# Lecture notes: designing a helical minibinder against the regulator YhcF

The target is YhcF from Staphylococcaceae, a transcriptional regulator of the GntR family, whose members bind DNA through a winged helix-turn-helix domain. The sequence used may be only one domain of the protein.

Target sequence: MSNLLNEKMPIYEQIRNWLADQIIDETLTEDDKIPSTNEIVTYFKVNHITVSKGVTELVDEGVLYKKRGVGMFVAEGAREKLLASRRQGFVENYLKPMLEEAKKLDLSESDIQKMIDKNGSESE

The binder is an 86-residue minibinder whose helices 1 and 3 face the target.

Starting binder sequence: NEEHMNHMRAVLHHAFDELYDYIEEMIEQGVDEEEVESLREQLDDLYEFYLEADSEYELDIVAERLNQLFNEAYAIMDEFKAAAAQ

A model of the two together, with the target as the first chain:
């Protein structure tokens, strides 16, 4: 996702998620410096206020903290906070849609469990 | 939508802080004092308007003008760095 943002989600939310993903996958860890707002603006070619909105949400959530004149940094406990939020969203964003489609296809819970077993243990 | 406006104010306040910090960096790098002073005066005037803004329309005006000031600051810094590389 080096230089393109999609049109289906607000840009500020995509920028927030781009930073959050790096914290979740541990590319960025506690006290690491994130790219400056100017660097993000240049990279994505987006309005500065849009970037500030995405970054500010992470600061308000306690995921990032600011050192005035130095930059923005990953806060203590950031990954745990993001994981808790993502796990809560897992049900709504992945599980429920999957179960709704399964119902349309006349798949029982037993059928779904068999699919999980096959695909989770399938080698190659 | 008082919660929306308060969120906008928080975002804009953060952005003002960023540009004031950037102006300090421009000064530390040795950018021409007249250019930095002109930019700072515009930012100060906008900040006073921002403090009095009481509608989404006014806050949208602040956001657009603040973005324009960021672009002006970046252009000044780019020009300064290009001249220094000569």
């Amino acid at each position: 996702m080096s230089n393109l943002l999609n049109e289906k989600m607000p840009i500020y939310e995509q920028i927030r998620n781009w930073l959050a993903d790096q914290i979740i996958d541990e590319t960025l860890t506690e006290d690491d410096k994130i790219p400056s707002t100017n660097e993000i603006v240049t990279y994505f070619k987006v309005n500065h206020i849009t970037v500030s909105k995405g970054v500010t949400e992470l600061v308000d959530e306690g995921v990032l903290y600011k050192k005035r004149g130095v930059g923005m940094f990953v806060a203590e406990g950031a990954r745990e906070k993001l994981l808790a939020s993502r796990r809560q969203g897992f049900v709504e964003n992945y599980l429920k849609p999957m179960l709704e489609e399964a119902k349309k296809l006349d798949l029982s819970e037993s059928d779904i469990q068999k699919m999980i077993d096959k695909n989770g243990s399938e080698s190659e | 939508n008082e919660e929306h406006m308060n969120h906008m104010r928080a975002v804009l306040h953060h952005a003002f802080d960023e540009l004031y910090d950037y102006i300090e960096e421009m000064i530390e790098q040795g950018v021409d004092e007249e250019e930095v002073e002109s930019l700072r005066e515009q930012l100060d005037d906008l900040y006073e308007f921002y403090l009095e803004a009481d509608s989404e329309y006014e806050l949208d005006i602040v956001a657009e003008r603040l973005n324009q000031l960021f672009n002006e600051a970046y252009a000044i810094m780019d020009e300064f760095k290009a001249a220094a590389a000569q």

The site on the target is mostly helical and mixed in chemistry. Target Ile49, Val55 and Met72 offer nonpolar surface. Thr37, Asn38, Asn47, His48, Ser52 and Thr56 are polar, Lys53, Lys66 and Arg68 are positively charged, and Glu57 and Asp60 are negatively charged. Gly69 sits in a loop beside Arg68.

In the starting pose, binder helix 1 placed Val11 against Ser52, Lys53 and Thr56, and its acidic residues Asp17, Glu18 and Asp21 reached Arg68, Lys66 and a polar group of residues around His48. Helix 3 covered Ile49, His48 and Asn38 with Ala63, Leu66, Asn67, Phe70 and Tyr74.

All structures and outcomes here are computer predictions, based on how a model judged each interface, and none was measured. Each design below changed the best one so far, called the parent.

1. This design carried Ala15Glu + Phe70Thr, one swap on each binding helix. It was a poorer predicted binder, so the parent stayed. Ala15 had only grazed target Ile49 and Ser52, while Phe70 had lain against His48. Neither new side chain was placed reliably. Thr70 is smaller and not aromatic, which may have cost contact with His48, but the pair cannot be separated.

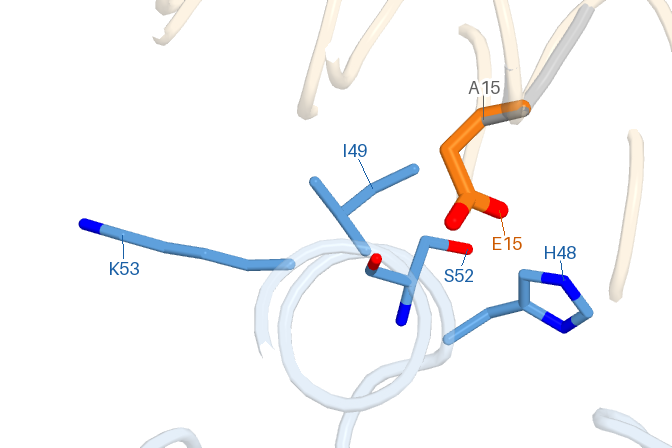
Ala15Glu laid onto the earlier design's pose, with the old side chain in gray, the new one in orange and target His48, Ile49, Ser52 and Lys53 in blue. In every panel, a dashed line is a polar contact in that particular model; the text goes by what most predictions agree on, which may be fewer bonds.

2. The swaps here were Val11Ile + Leu66Phe. Predicted affinity fell, and the parent was kept. Val11 had packed against target Ser52, Lys53 and Thr56, and Leu66 against Ile49. Both replacements stayed nonpolar but were larger, so the likeliest trouble was fit, though the model gave no dependable pose to show it.

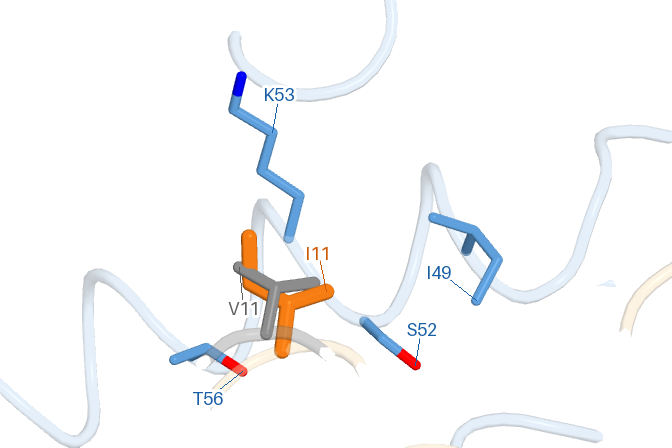
Val11Ile beside target Ile49, Ser52, Lys53 and Thr56.

3. Two helix 1 positions changed in this design, His7Lys + Ala15Glu. The pair was predicted to weaken binding, and the parent remained in place. His7 had made only slight contact with target Lys53 and Glu57, and Ala15 with Ile49 and Ser52. Lys7 may have been repelled by Lys53, but neither new residue had a trustworthy position, and the blame cannot be divided.

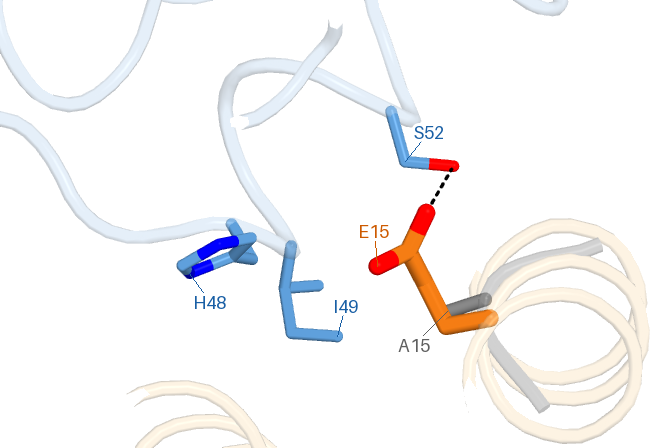
Ala15Glu beside target His48, Ile49 and Ser52.

4. Next came Asp21Asn + Tyr74Arg. The result was a poorer predicted binder, and the parent carried on. Asp21 had formed salt bridges with target Lys66 and Arg68, while Tyr74 had packed on Asn38 and hydrogen-bonded to His48. Asn is neutral and cannot form a salt bridge, a probable part of the loss. What Arg74 contributed is unknown.

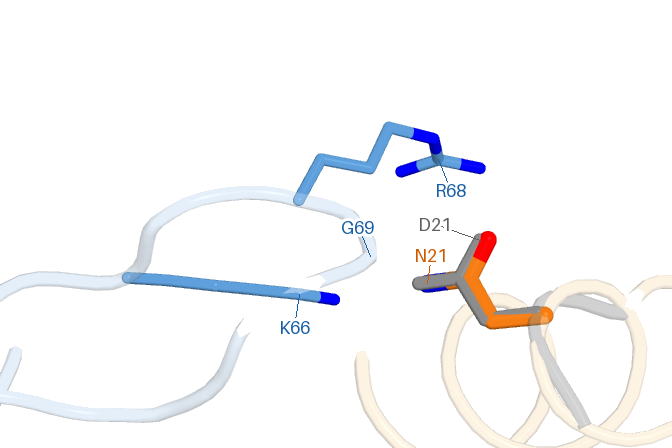
Asp21Asn laid onto the earlier design's pose, with target Lys66, Arg68 and Gly69.

5. A single swap, Asn67Ser, was tested on helix 3. Predicted affinity fell, and the parent was unchanged. Asn67 had packed on target Asn47, and its side chain had hydrogen-bonded to the backbone of His48. Ser is also polar but shorter, so it may have reached these partners less well. With one swap, the fall belongs to this position.

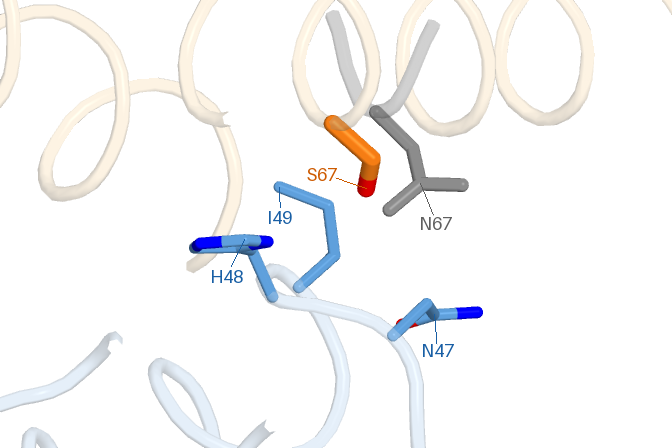
Asn67Ser beside target Asn47, His48 and Ile49.

6. This design combined His7Phe + Asn71Asp. It was a better predicted binder and became the new parent. Where His7 had hardly met the target, Phe7 packed on Lys53, Thr56 and Glu57. Neighboring Met8 now packed on Lys53, and Asn67 gained contacts with Ile49, although Glu18 lost its hydrogen bond to Ser52. Asp71, like Asn71, had no steady contact. The larger aromatic ring at position 7 plausibly helped, but the swaps were never separated.

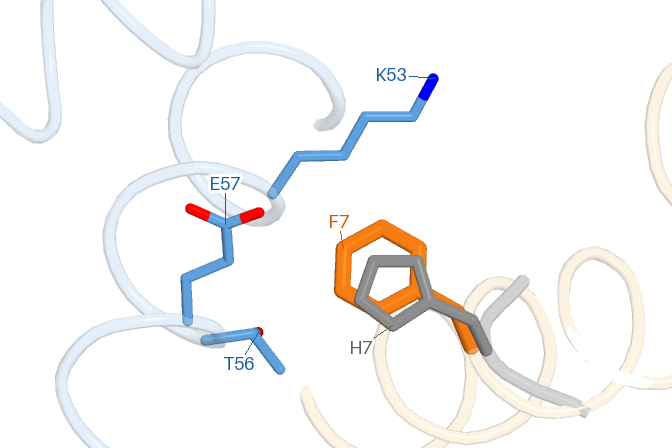
His7Phe beside target Lys53, Thr56 and Glu57.

7. Helix 3 took both swaps here, Asn67Ile + Phe70His. Binding was predicted to weaken greatly, and the parent was retained. Asn67 had packed on target Asn47 and Ile49 and hydrogen-bonded to the backbone of His48 and Ile49, and Phe70 had packed on His48. Ile67 has no side-chain group for hydrogen bonding, a likely cost. The share due to His70 is unresolved.

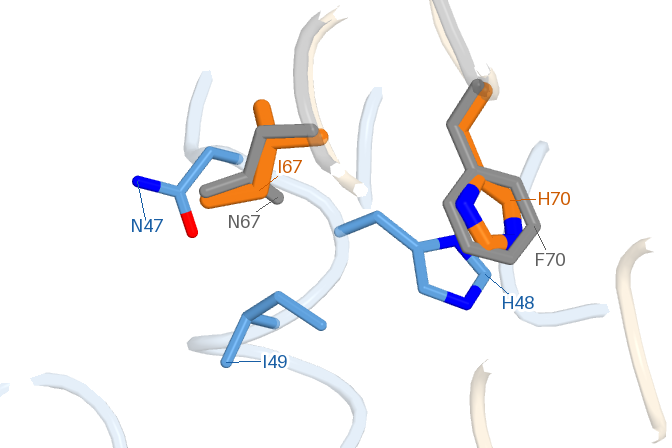
Asn67Ile and Phe70His laid onto the earlier design's pose, with target Asn47, His48 and Ile49.

8. Glu18Ala was made alone, in the middle of helix 1. Predicted affinity fell sharply, and the parent held. Glu18 had hydrogen-bonded to target Thr37 and His48. Ala has no polar side-chain group, so those bonds could not be made, which probably explains much of the drop.

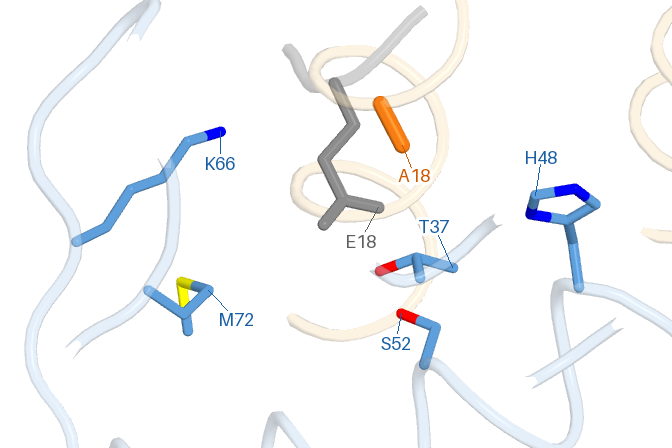
Glu18Ala beside target Thr37, His48, Ser52, Lys66 and Met72.

9. This design paired Glu18Leu + Tyr74Arg. It was a far poorer predicted binder, leaving the parent as it was. Leu18 is larger than Ala but equally unable to hydrogen-bond to target Thr37 and His48, so it probably failed for a similar reason. Arg74 replaced a tyrosine that had packed on Asn38 and hydrogen-bonded to His48, and its own effect stayed hidden.

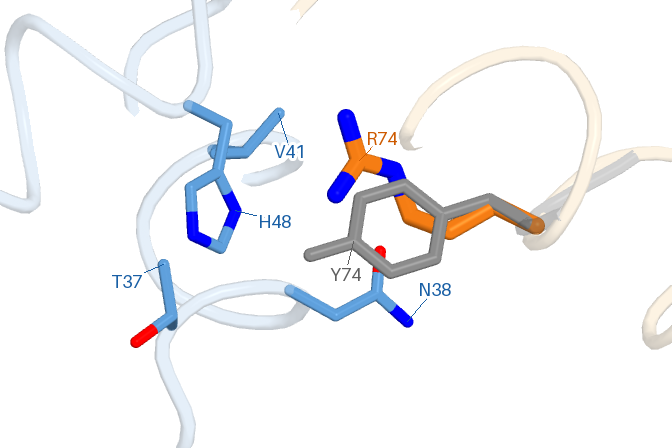
Tyr74Arg laid onto the earlier design's pose, with target Thr37, Asn38, Val41 and His48.

10. The neighbors His14Tyr + Ala15Val changed together. The design was predicted to bind less well, and the parent was not replaced. Yet the modelled contacts had grown: Tyr14 packed on target Ser52 and Lys66, where His14 had only brushed Thr56 and Lys66, and Val15 packed on His48 and Ile49. The contacts do not explain the result.

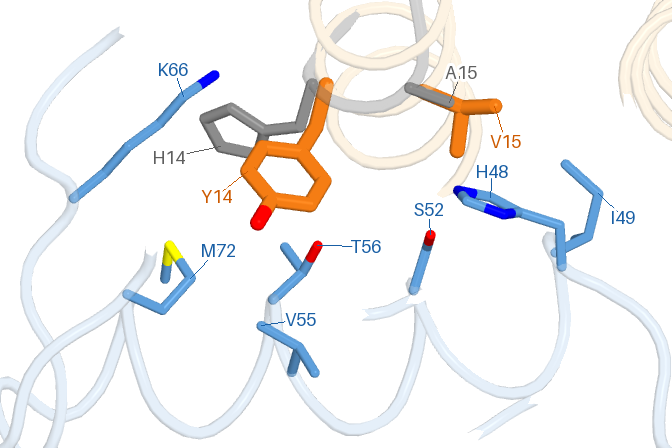
His14Tyr and Ala15Val beside target His48, Ile49, Ser52, Val55, Thr56, Lys66 and Met72.

11. Glu18 was exchanged again, this time by Glu18Lys alone. A large fall in predicted affinity followed, and the parent stood. The swap turned a negative side chain positive where Glu18 had hydrogen-bonded to target Thr37 and His48. Lys is polar, so the reversed charge is the more likely problem, with Lys66 also in the neighborhood.

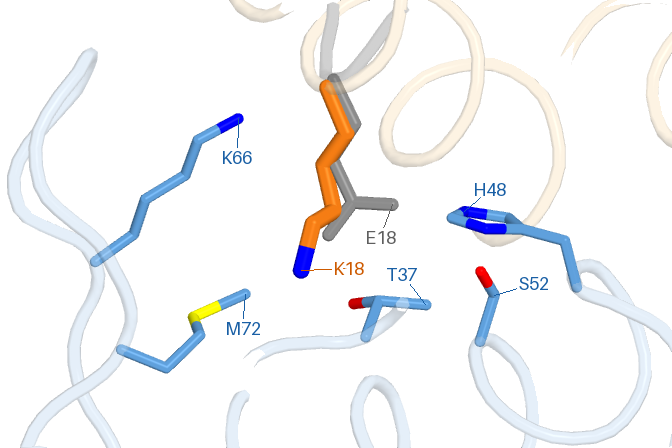
Glu18Lys laid onto the earlier design's pose, with target Thr37, His48, Ser52, Lys66 and Met72.

12. Glu18Asn was the next single swap. Predicted binding was essentially unchanged, and the parent was kept. Asn18 held the hydrogen bond to target His48 and packed on it, but lost the one to Thr37. Tyr74 meanwhile gained a hydrogen bond to Asn38 and packing on Val41. A neutral polar side chain seems to have been tolerated here.

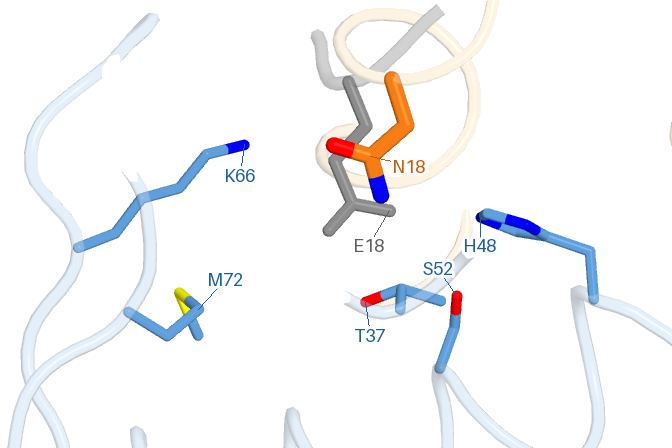
Glu18Asn beside target Thr37, His48, Ser52, Lys66 and Met72.

13. This design joined Phe7Met + Glu18Arg. It was predicted to bind far more weakly, so the parent continued. Phe7 had packed on target Lys53, Thr56 and Glu57, and Glu18 had hydrogen-bonded to Thr37 and His48. Arg18 brought the same positive charge as Lys18, which had done badly alone, so it was probably a large part of the loss. Met7 cannot be judged separately.

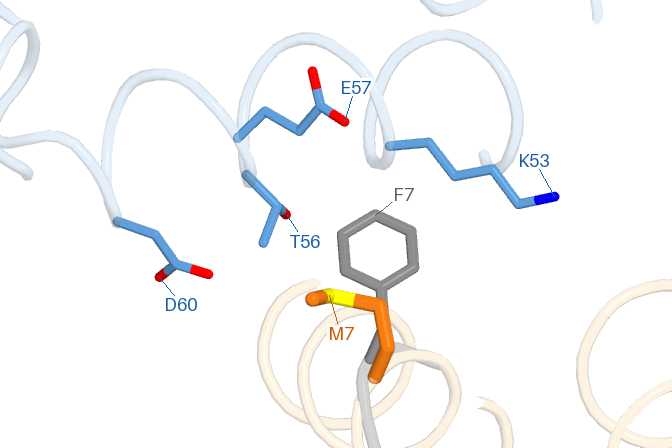
Phe7Met laid onto the earlier design's pose, with target Lys53, Thr56, Glu57 and Asp60.

14. Positions 14 and 15 changed again, through His14Arg + Ala15His. Predicted affinity dropped heavily, and the parent survived. His14 had only skimmed target Thr56 and Lys66, and Ala15 had only skimmed Ile49. Arg14 put a positive charge near Lys66, where repulsion is plausible, but His15 may have contributed too.

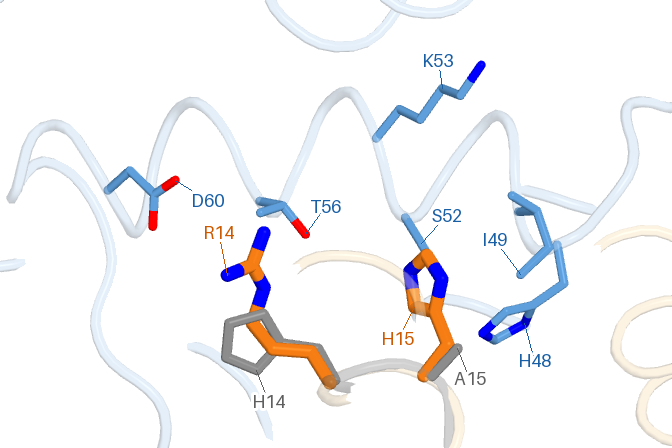
His14Arg and Ala15His laid onto the earlier design's pose, with target His48, Ile49, Ser52, Lys53, Thr56 and Asp60.

15. The swaps in this design were His14Leu + Asp17Glu. It was a better predicted binder and became the parent. Leu14 packed on target Lys66, which His14 had scarcely met. Glu17 formed salt bridges with Lys66 and Arg68, where Asp17 had barely reached Lys66. The longer acidic side chain may have helped it reach both, but the two swaps share the credit.

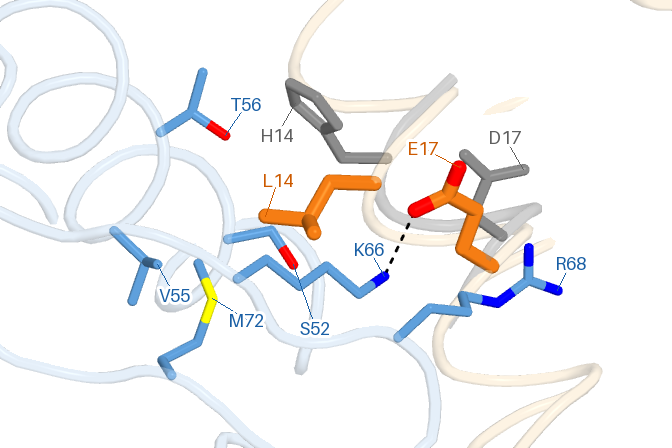
His14Leu and Asp17Glu beside target Ser52, Val55, Thr56, Lys66, Arg68 and Met72.

16. Ala10Arg was made alone on helix 1. Predicted affinity rose, and this design became the parent. Ala10 had made slight contact with target Thr56, whereas Arg10 formed a salt bridge with Asp60. The pairing of opposite charges is the likely reason, and no second swap clouds the reading.

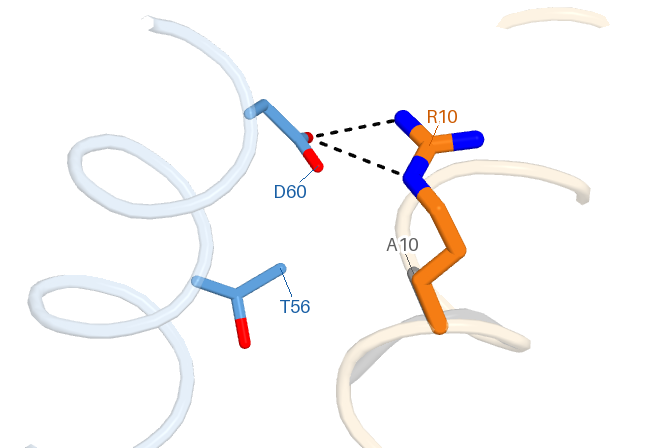
Ala10Arg beside target Thr56 and Asp60.

17. Lys81Glu altered a helix 3 residue away from the interface. Predicted binding stayed about level, and the parent was left in place. Neither side chain had a steady target contact, which fits the small effect. Arg10 also packed on target Asp60 in this pose, with no clear benefit.

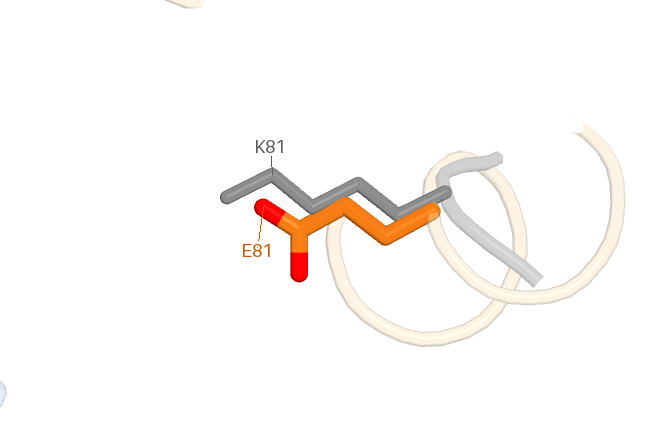
Lys81Glu, with no target residue close enough to be drawn.

18. At the center of the helix 1 contact, Val11Thr was tested alone. There was no real difference in predicted affinity, and the parent was not displaced. Thr11 kept its packing on target Ser52 and Lys53 but lost Thr56, while Leu14 gained contact with Val55. Thr is close to Val in size, which may be why the exchange was tolerated.

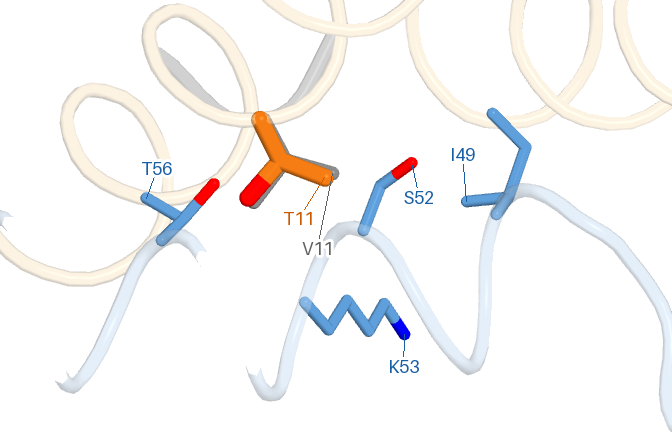
Val11Thr beside target Ile49, Ser52, Lys53 and Thr56.

19. This design made Asp21Arg + Phe70Met. It was a much poorer predicted binder, and the parent remained. Asp21 had formed a salt bridge with target Arg68 and hydrogen-bonded to the backbone of Gly69; Arg21 only touched Gly69. Glu17 also lost its packing on Arg68, and Glu18 its hydrogen bond to His48. Met70 still packed on His48, so like charges at Arg21 and Arg68 are the more likely cause, though the swaps were not separated.

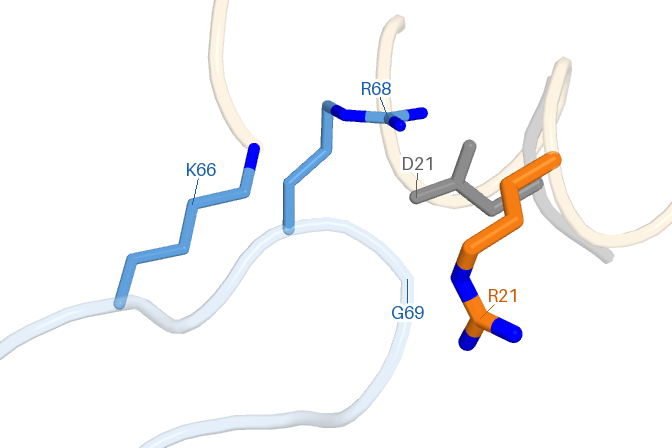
Asp21Arg beside target Lys66, Arg68 and Gly69.

The best design overall was the one from paragraph 16, which carries His7Phe, Ala10Arg, His14Leu, Asp17Glu and Asn71Asp. It was predicted to bind far better than the starting design.

Final binder sequence: NEEHMNFMRRVLHLAFEELYDYIEEMIEQGVDEEEVESLREQLDDLYEFYLEADSEYELDIVAERLNQLFDEAYAIMDEFKAAAAQ

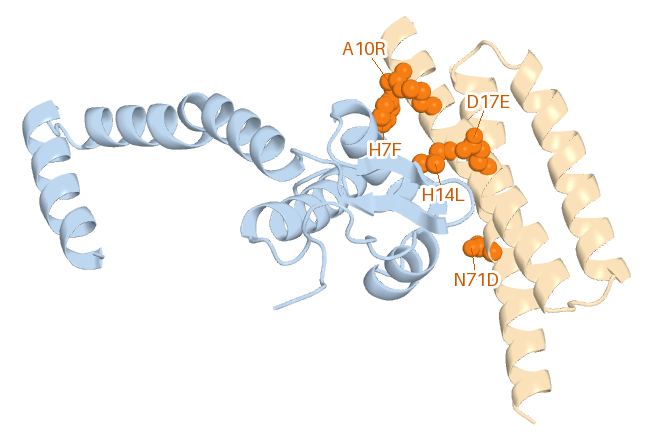
The whole final complex, with the target in pale blue, the binder in pale orange and the side chains that differ from the start as orange spheres.

What does this target want from a binder? The predictions favor a helix 1 that matches the target's charges. Arg10 opposite target Asp60 has the clearest support, since it was tested alone. Acidic residues at 17 and 21 suit Lys66 and Arg68; position 21 did poorly as Asn or Arg, though always alongside another swap. Position 18 needs a side chain that can hydrogen-bond to His48 without a positive charge: Glu and Asn were about equal, while Ala and Lys alone were far worse.

Between these polar contacts, the predictions favor nonpolar packing. Phe7 against Lys53, Thr56 and Glu57, and Leu14 against Lys66 and Met72, both arrived in improved designs, but each came with a partner. Position 11 accepts Val or Thr, and the larger Ile is doubtful. Ala15 is best left alone, since Glu, Val and His all appeared in weaker designs, never by themselves.

On helix 3, Asn67 should stay: Ser alone was worse, and Ile came with a large loss. Leu66 on Ile49, Phe70 on His48, and Tyr74 on Asn38 and His48 are sensible to keep, although their replacements were tested only in pairs. Above all, the predictions advise against positive charge at positions 18 and 21, and against giving up the hydrogen bonds around His48.